# Shaping a nanobody against a Schistosoma DUF6451 protein

The target is a DUF6451 domain-containing protein from Schistosoma, and the sequence here may represent just one domain.

Target sequence: MEDVKTFTYLGSMIDERGGSDADVKARTSKARATYLQLRNVWNSEQLSTNTRVRIFNTNVKTVLLYGAETWRTTKAIIQKIQMFINSCLRKILQIRWPNTINNNVLWERTNQIPVEEEIRRKRWKWIGHT

The site of interest combines helices, rich in arginine and lysine, with a loop bearing a tryptophan. The binder is a 121-residue nanobody with three binding loops, CDR1, CDR2 and CDR3.

Starting sequence: EVQLLESGGGLVQPGGSLRLSCAASGFNLSDYGSSWVRQAPGKGPEWVSGIDWFLGEIYYADSVKGRFTISRDNSKNTLYLQMNSLRAEDTAVYYCAKEDDYGGYPSIDYRGQGTLVTVSS

Modelled complex:
Amino acid sequence: MEDVKTFTYLGSMIDERGGSDADVKARTSKARATYLQLRNVWNSEQLSTNTRVRIFNTNVKTVLLYGAETWRTTKAIIQKIQMFINSCLRKILQIRWPNTINNNVLWERTNQIPVEEEIRRKRWKWIGHT
Amino acid sequence: EVQLLESGGGLVQPGGSLRLSCAASGFNLSDYGSSWVRQAPGKGPEWVSGIDWFLGEIYYADSVKGRFTISRDNSKNTLYLQMNSLRAEDTAVYYCAKEDDYGGYPSIDYRGQGTLVTVSS
């Protein structure tokens, strides 16, 4: 455990972002577990892509973004959350290299917006602006 | 800075075996998906095998399925490709590649210098 202090100080992020970073890590872990629990949904030949995306939005993405309106988000945090979402969506669409698509096409096909915008919209609703 | 260093290539007879290694620095392999991509002389790049970031699921191109095995050692931050039953058409420069910063897509721009595998009598 001597390495705990060294590990803690390898990244300055811990001093600046302890609460929000810990919440994001806990959220991504729970969202990953939820995605894995629904593995039969993603592998089902009977479900349409639109249905799989809807199930992802209501079950996995909801867990991922729970409480996001209160986060102090950095660019690094936004990128990590966006990576999670994009990885799931590509798996649902069965998109692999070399038959890949850029993020804009991915988001159009799955009726998604960038996660930074989603978080911005959640903050708007949370504050009560209309 | 992201760096990937492939090694283990060489000359081997058809039916032989090689094990490729890719040492990663500047990022953790467990935080990103990674894959092996190869490029034969005069041809475009071909994806060979990958481990995704999110689930750790392993995938293979049909051309290598059953003959190649991808693995990684997170404690050494190293990706491996065990190649068995090698054929002349496996001759290529082999690169390891990291997924881009947005996940789910291996990028040729995040690769090492490659290691040459030659399968020849």

All structures and outcomes here come from computation, and none from laboratory measurement. Residues are numbered sequentially along each chain, without an antibody numbering scheme. Each design is built on the best one so far, called the template. The first template is the starting nanobody, which cannot be placed on the target with confidence.

## Design 1

Q: With Y32W in CDR1, L55V in CDR2 and Y102L in CDR3, is predicted binding diminished?

A: Yes, it is diminished. One aromatic ring grows, another disappears and a leucine shortens. Neither version docks reliably, so contacts cannot explain the loss.

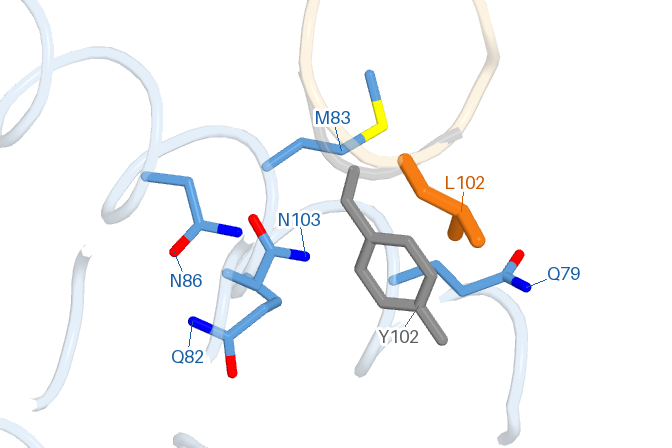
Y102L is shown near target Gln79, Gln82 and Met83, with the old side chain gray, the new one orange and target residues blue. Dashes in these pictures mark polar contacts in a single prediction; the discussion ignores those that don't recur across predictions.

## Design 2

Q: Is the F54Q, E57Y, Y102H variant expected to bind more tightly than the template?

A: No, less tightly. CDR2 trades a ring for an amide and an acid for a ring, while CDR3 gains a histidine. The binder's placement remains uncertain, and the template stays.

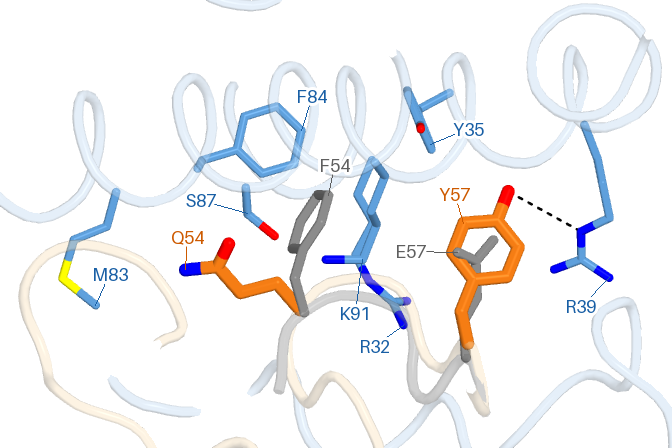
F54Q and E57Y appear near target Arg32, Tyr35 and Lys91, with the old binder laid onto the new pose.

## Design 3

Q: Do Y32F, D52E, L55M and G103Y weaken or strengthen the modelled association?

A: They weaken it. The CDR1 and CDR2 replacements are conservative, whereas CDR3 gains bulk in place of a flexible glycine. No trustworthy interface emerges, and none is kept.

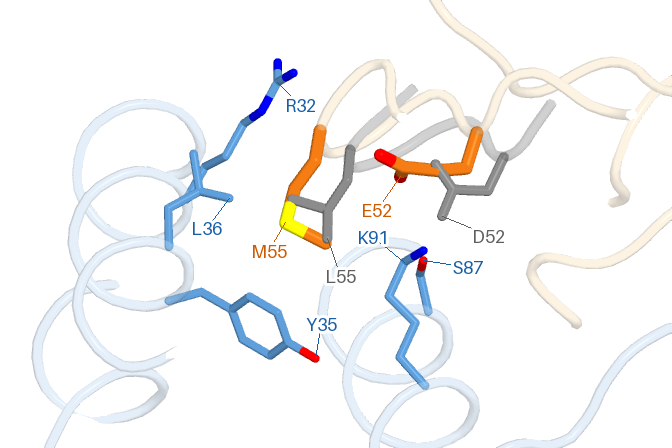
L55M and D52E are shown with target Tyr35, Leu36 and Lys91.

## Design 4

Q: Would W53N, F54A, L55G and Y105S hurt the binder's grip?

A: Yes, they are predicted to weaken binding. Stripping large side chains from CDR2 and CDR3 still leaves the nanobody without a dependable position, so the template stands.

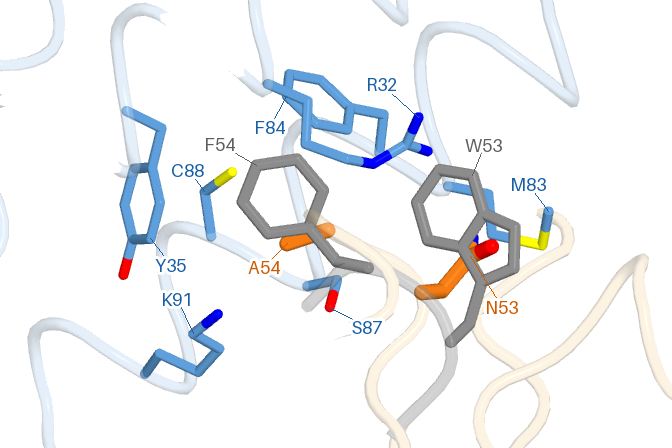
F54A and W53N are shown with target Arg32, Phe84 and Ser87.

## Design 5

Q: Is computed binding diminished in the D52Q, E57D, Y102I, Y105F variant?

A: Yes, diminished. CDR2 loses one acid and shortens another, and the CDR3 tyrosines give way to more hydrophobic residues. There are no reliable contacts to explain the result, and the set is dropped.

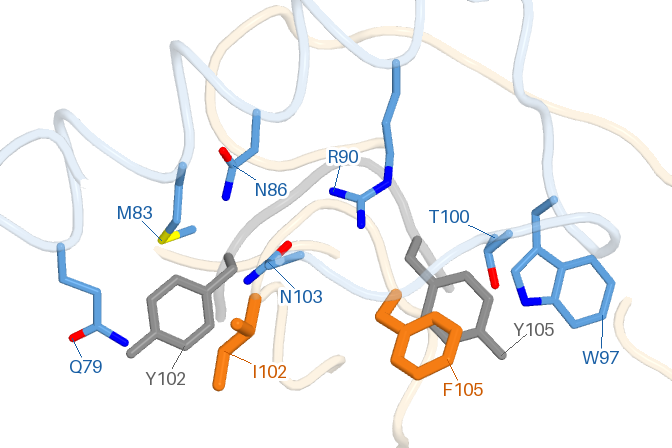
Y102I and Y105F appear with target Met83, Arg90 and Trp97.

## Design 6

Q: Does the F54A, L55G, Y105S variant bind more tightly than the template in the prediction?

A: No, less tightly. This repeats design 4 while retaining binder Trp53, so these replacements are unfavorable here even without W53N. Docking is still unresolved, and the starting sequence remains the template.

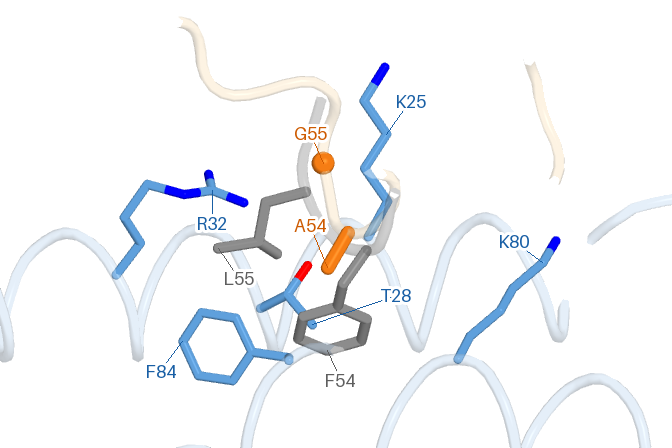
F54A and L55G appear near target Thr28, Arg32 and Phe84, with the old binder laid onto the new pose.

## Design 7

Q: Do W53N, G56Y and E57D, all in CDR2, weaken or strengthen the predicted association?

A: They strengthen it greatly, and this becomes the template. The nanobody now has a credible placement. Its Asn53 makes a backbone hydrogen bond with target Arg32 and also hydrogen-bonds to target Ser87. Binder Tyr56 lies against that arginine, and binder Asp57 forms a salt bridge with target Lys91.

An acid complements this basic patch, and an aromatic ring suits arginine's flat charged group. Yet W53N and E57D each appear in an earlier losing design, and G56Y is never tried alone, so the credit belongs to the combination.

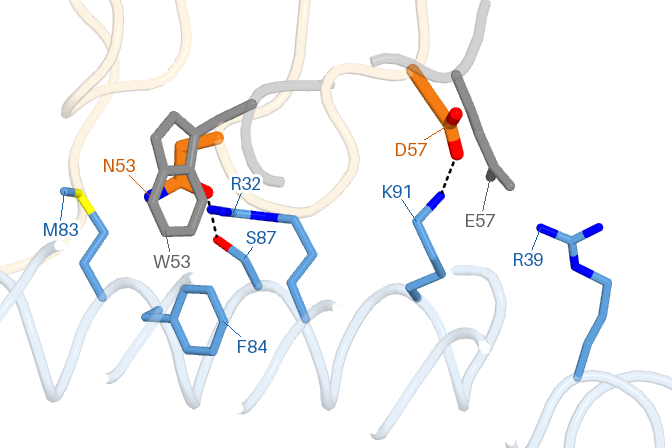
W53N and E57D are shown with target Arg32, Arg39, Ser87 and Lys91.

## Design 8

Q: Would Y56R in CDR2, with G104S and S107K in CDR3, hurt the binder's grip?

A: Yes, binding is expected to weaken, and the template stays. Binder Arg56 still rests on target Arg32 but brings positive charges together, a plausible cost. Binder Phe54 also loses its packing against target Tyr35, Ser87 and Cys88. The edited CDR3 positions behave much as before, and new polar contacts elsewhere do not make up the difference.

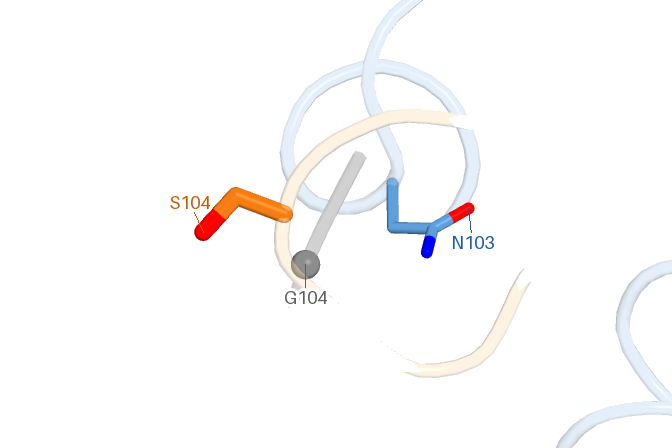
G104S is shown beside target Asn103.

## Design 9

Q: With N53T in CDR2 and E99Y, P106Q and S107L in CDR3, is modelled binding diminished?

A: Yes, severely, and the set is discarded. The binder can no longer be placed reliably. In the template, Asn53 bonds to the target's helices, Glu99 hydrogen-bonds to target Trp97, and Pro106 nestles against target Arg90 and the loop. Disturbing any of these could contribute.

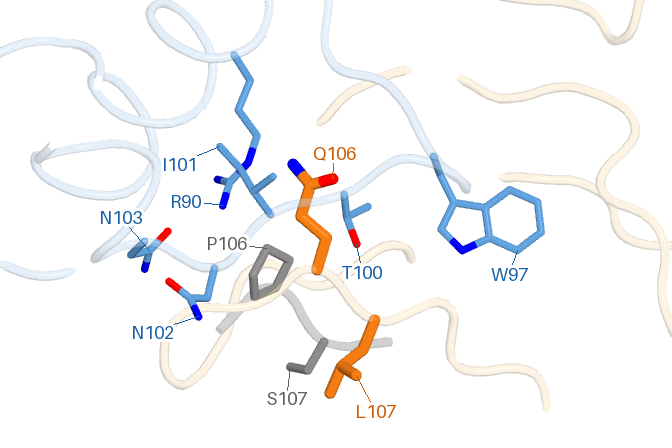
P106Q and S107L appear with target Arg90, Trp97 and Thr100.

## Design 10

Q: Is the N28Y, Y56Q, D100I variant predicted to bind more tightly than the template?

A: No, far less tightly, and its placement becomes uncertain. In the template, which is retained, CDR1's Asn28 has no consistent partner and CDR3's Asp100 only grazes target Met83. Removing the ring that covers target Arg32 is therefore a likely cause, though the new hydrophobic bulk may also interfere.

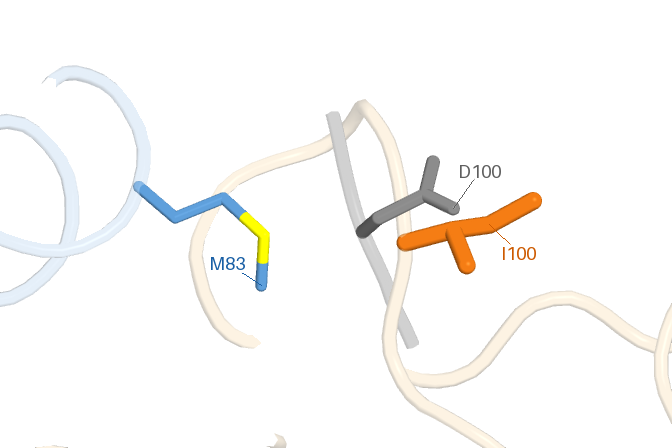
D100I is shown beside target Met83.

## Design 11

Q: Do G33A in CDR1 and E99I, G104P and Y105S in CDR3 weaken or strengthen the computed association?

A: They strengthen it, and all are carried forward. Binder Ala33 packs against target Trp97, where glycine has no stable contact. Binder Pro104 keeps the backbone-to-backbone hydrogen bond with target Asn103 and adds one with target Asn104, perhaps by stiffening CDR3.

These gains seem to outweigh the losses: binder Ile99 gives up glutamate's hydrogen bond to target Trp97, and binder Ser105 merely brushes target Asn102, against which the tyrosine packs.

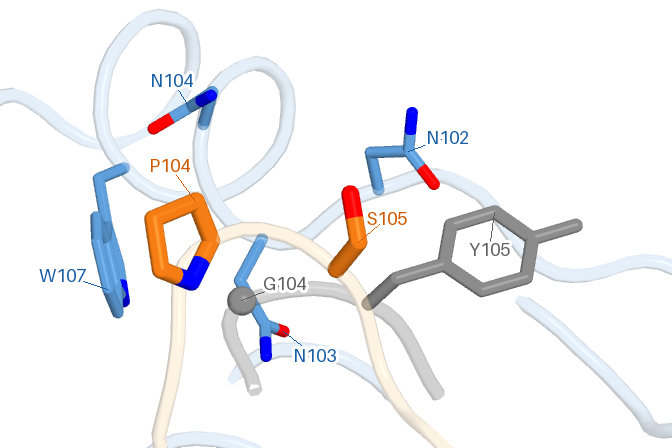
G104P and Y105S are shown with target Asn102, Asn103 and Asn104.

## Design 12

Q: Would Y32V, S35A, N53I and S105N, spread over all three loops, hurt the binder's grip?

A: Yes, predicted binding falls sharply, so the template holds. Binder Ile53 loses asparagine's hydrogen bonds to target Arg32 and Ser87, and the shorter Val32 no longer reaches target Met83. Binder Ala35 changes little, and a new hydrogen bond from binder Asn105 to target Asn102 apparently cannot compensate.

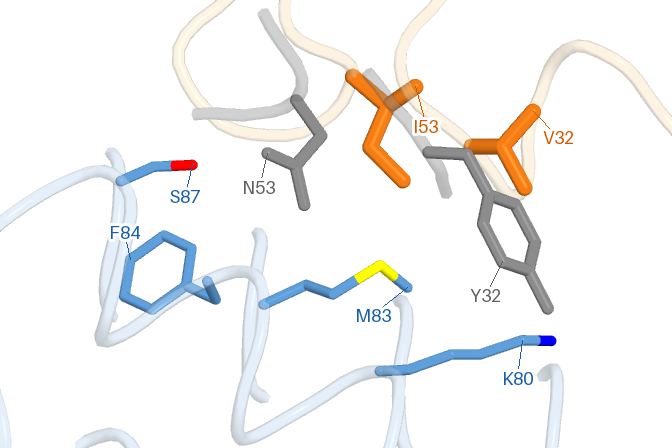
N53I and Y32V appear with target Lys80, Met83 and Ser87.

## Design 13

Q: With N28T and S34F in CDR1 and F54A in CDR2, is predicted binding diminished?

A: No, it is enhanced, giving a new template. The CDR1 positions have little target contact before or after. Binder Ala54 gives up much of phenylalanine's broad packing, but stays against target Ser87 and Cys88 and gains a backbone hydrogen bond to that serine.

Meanwhile, binder Asp52 and Tyr59 regain polar contacts with target Lys91 that are lost in design 11, and binder Asp57 pairs with target Arg39. The smaller side chain may let CDR2 settle against the helices. F54A also occurs in losing designs 4 and 6, so any benefit probably depends on its surroundings.

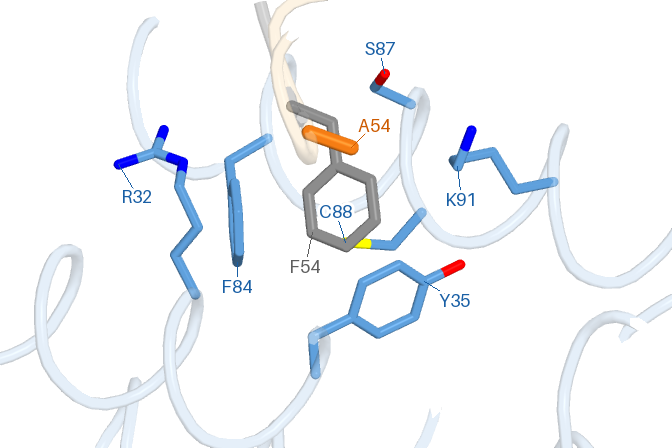
F54A is shown with target Arg32, Tyr35, Ser87 and Cys88.

## Design 14

Q: Is the D52I, N53V, D101F variant expected to bind more tightly than the template?

A: No, far less tightly, and it is set aside. Hydrophobic replacements remove the salt bridges from CDR2's Asp52 to target Lys91 and from CDR3's Asp101 to target Arg90, along with the hydrogen bonds of binder Asn53. The binder shifts, and its Ile52 and Phe101 find some packing, which seems a poor substitute for charge pairing.

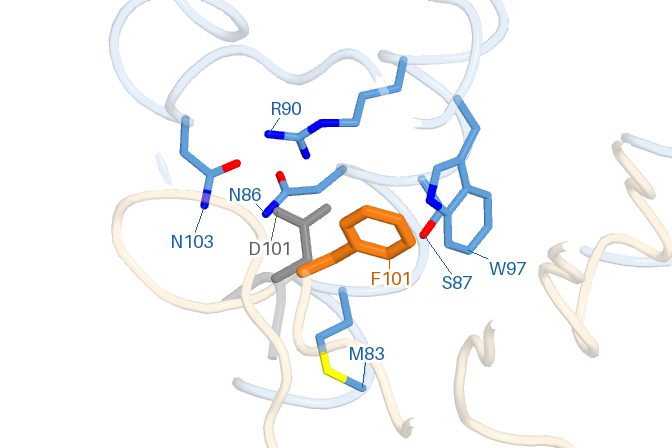
D101F appears with target Asn86, Arg90, Trp97 and Asn103.

## Design 15

Q: Do A54G, Y56L and Y102L weaken or strengthen the modelled association?

A: They weaken it greatly, leaving no dependable docking, and the template is unchanged. CDR2 loses the methyl group beside target Ser87 and Cys88, plus the tyrosine that covers and hydrogen-bonds to target Arg32. CDR3 loses the ring lying across target Gln79, Gln82 and Met83. Branched leucine may be unable to imitate these flat rings.

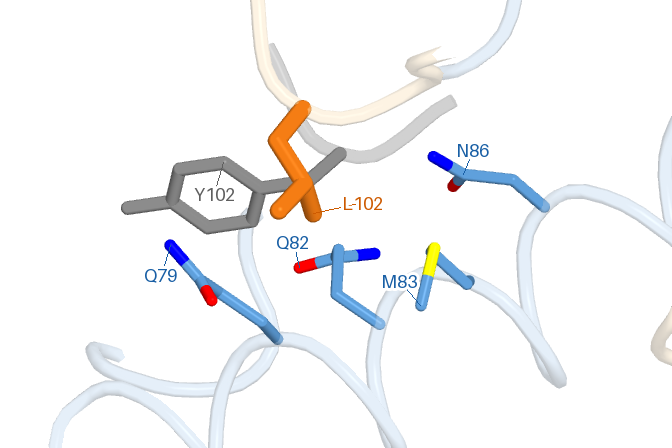
Y102L is shown with target Gln79, Gln82, Met83 and Asn86.

## Design 16

Q: Would Y56G in CDR2, with P104G and S105G in CDR3, hurt the binder's grip?

A: Yes, binding is predicted to be much weaker. Binder Gly56 loses contact with target Arg32, and binder Asp52 loses its salt bridge to target Lys91. In CDR3, Gly104 keeps the backbone bond to target Asn103, but Gly105 only skims target Asn102, where the template's serine packs. Extra flexibility may add to the cost.

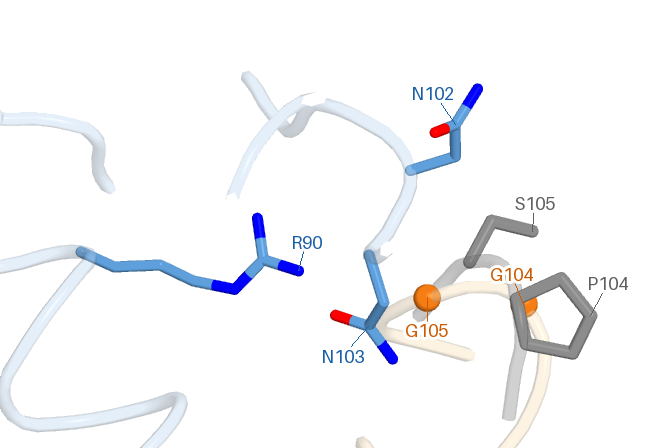
P104G and S105G appear with target Arg90, Asn102 and Asn103.

## What the target wants

The best overall is design 13, predicted to bind far better than the start. It combines W53N, G56Y and E57D from design 7 and G33A, E99I, G104P and Y105S from design 11 with its own N28T, S34F and F54A.

Final sequence: EVQLLESGGGLVQPGGSLRLSCAASGFTLSDYAFSWVRQAPGKGPEWVSGIDNALYDIYYADSVKGRFTISRDNSKNTLYLQMNSLRAEDTAVYYCAKIDDYGPSPSIDYRGQGTLVTVSS

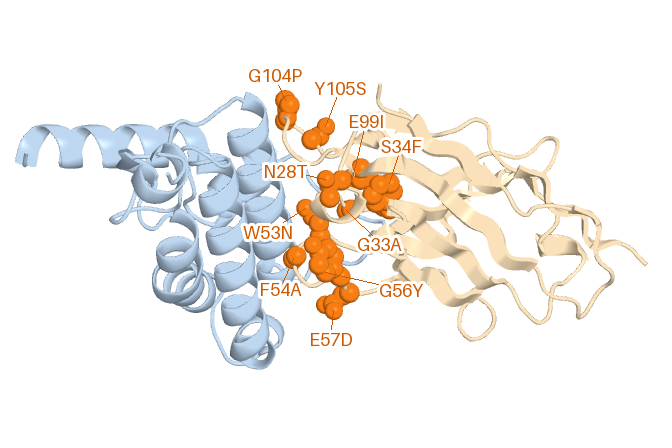
The final complex shows the target in pale blue and the binder in pale orange, with side chains that differ from the start as orange spheres.

The predictions favor acids facing the target's basic helices. Binder Asp31 pairs with target Lys80, Asp52 with target Lys91, Asp57 with target Arg39 and Lys91, and Asp101 with target Arg90. In CDR2 they also favor a hydrogen-bonding Asn53, a small Ala54 and an aromatic Tyr56 over target Arg32.

Packing surrounds these polar contacts. Binder Ala33, framework Trp47, Tyr59 and Ile99 gather around target Trp97. Binder Tyr32 and Tyr102 cover target Met83, and binder Leu55 meets target Tyr35 and Leu36. Along the target's loop, compact CDR3 residues fit well, with Gly103 and Pro104 making backbone hydrogen bonds to target Asn103.

The predictions disfavor hydrophobic replacements at binder positions 52, 53 and 101, a positive charge or loss of the ring at 56, and several new glycines at once. Because every replacement is tried alongside others, these preferences remain inferences from combinations.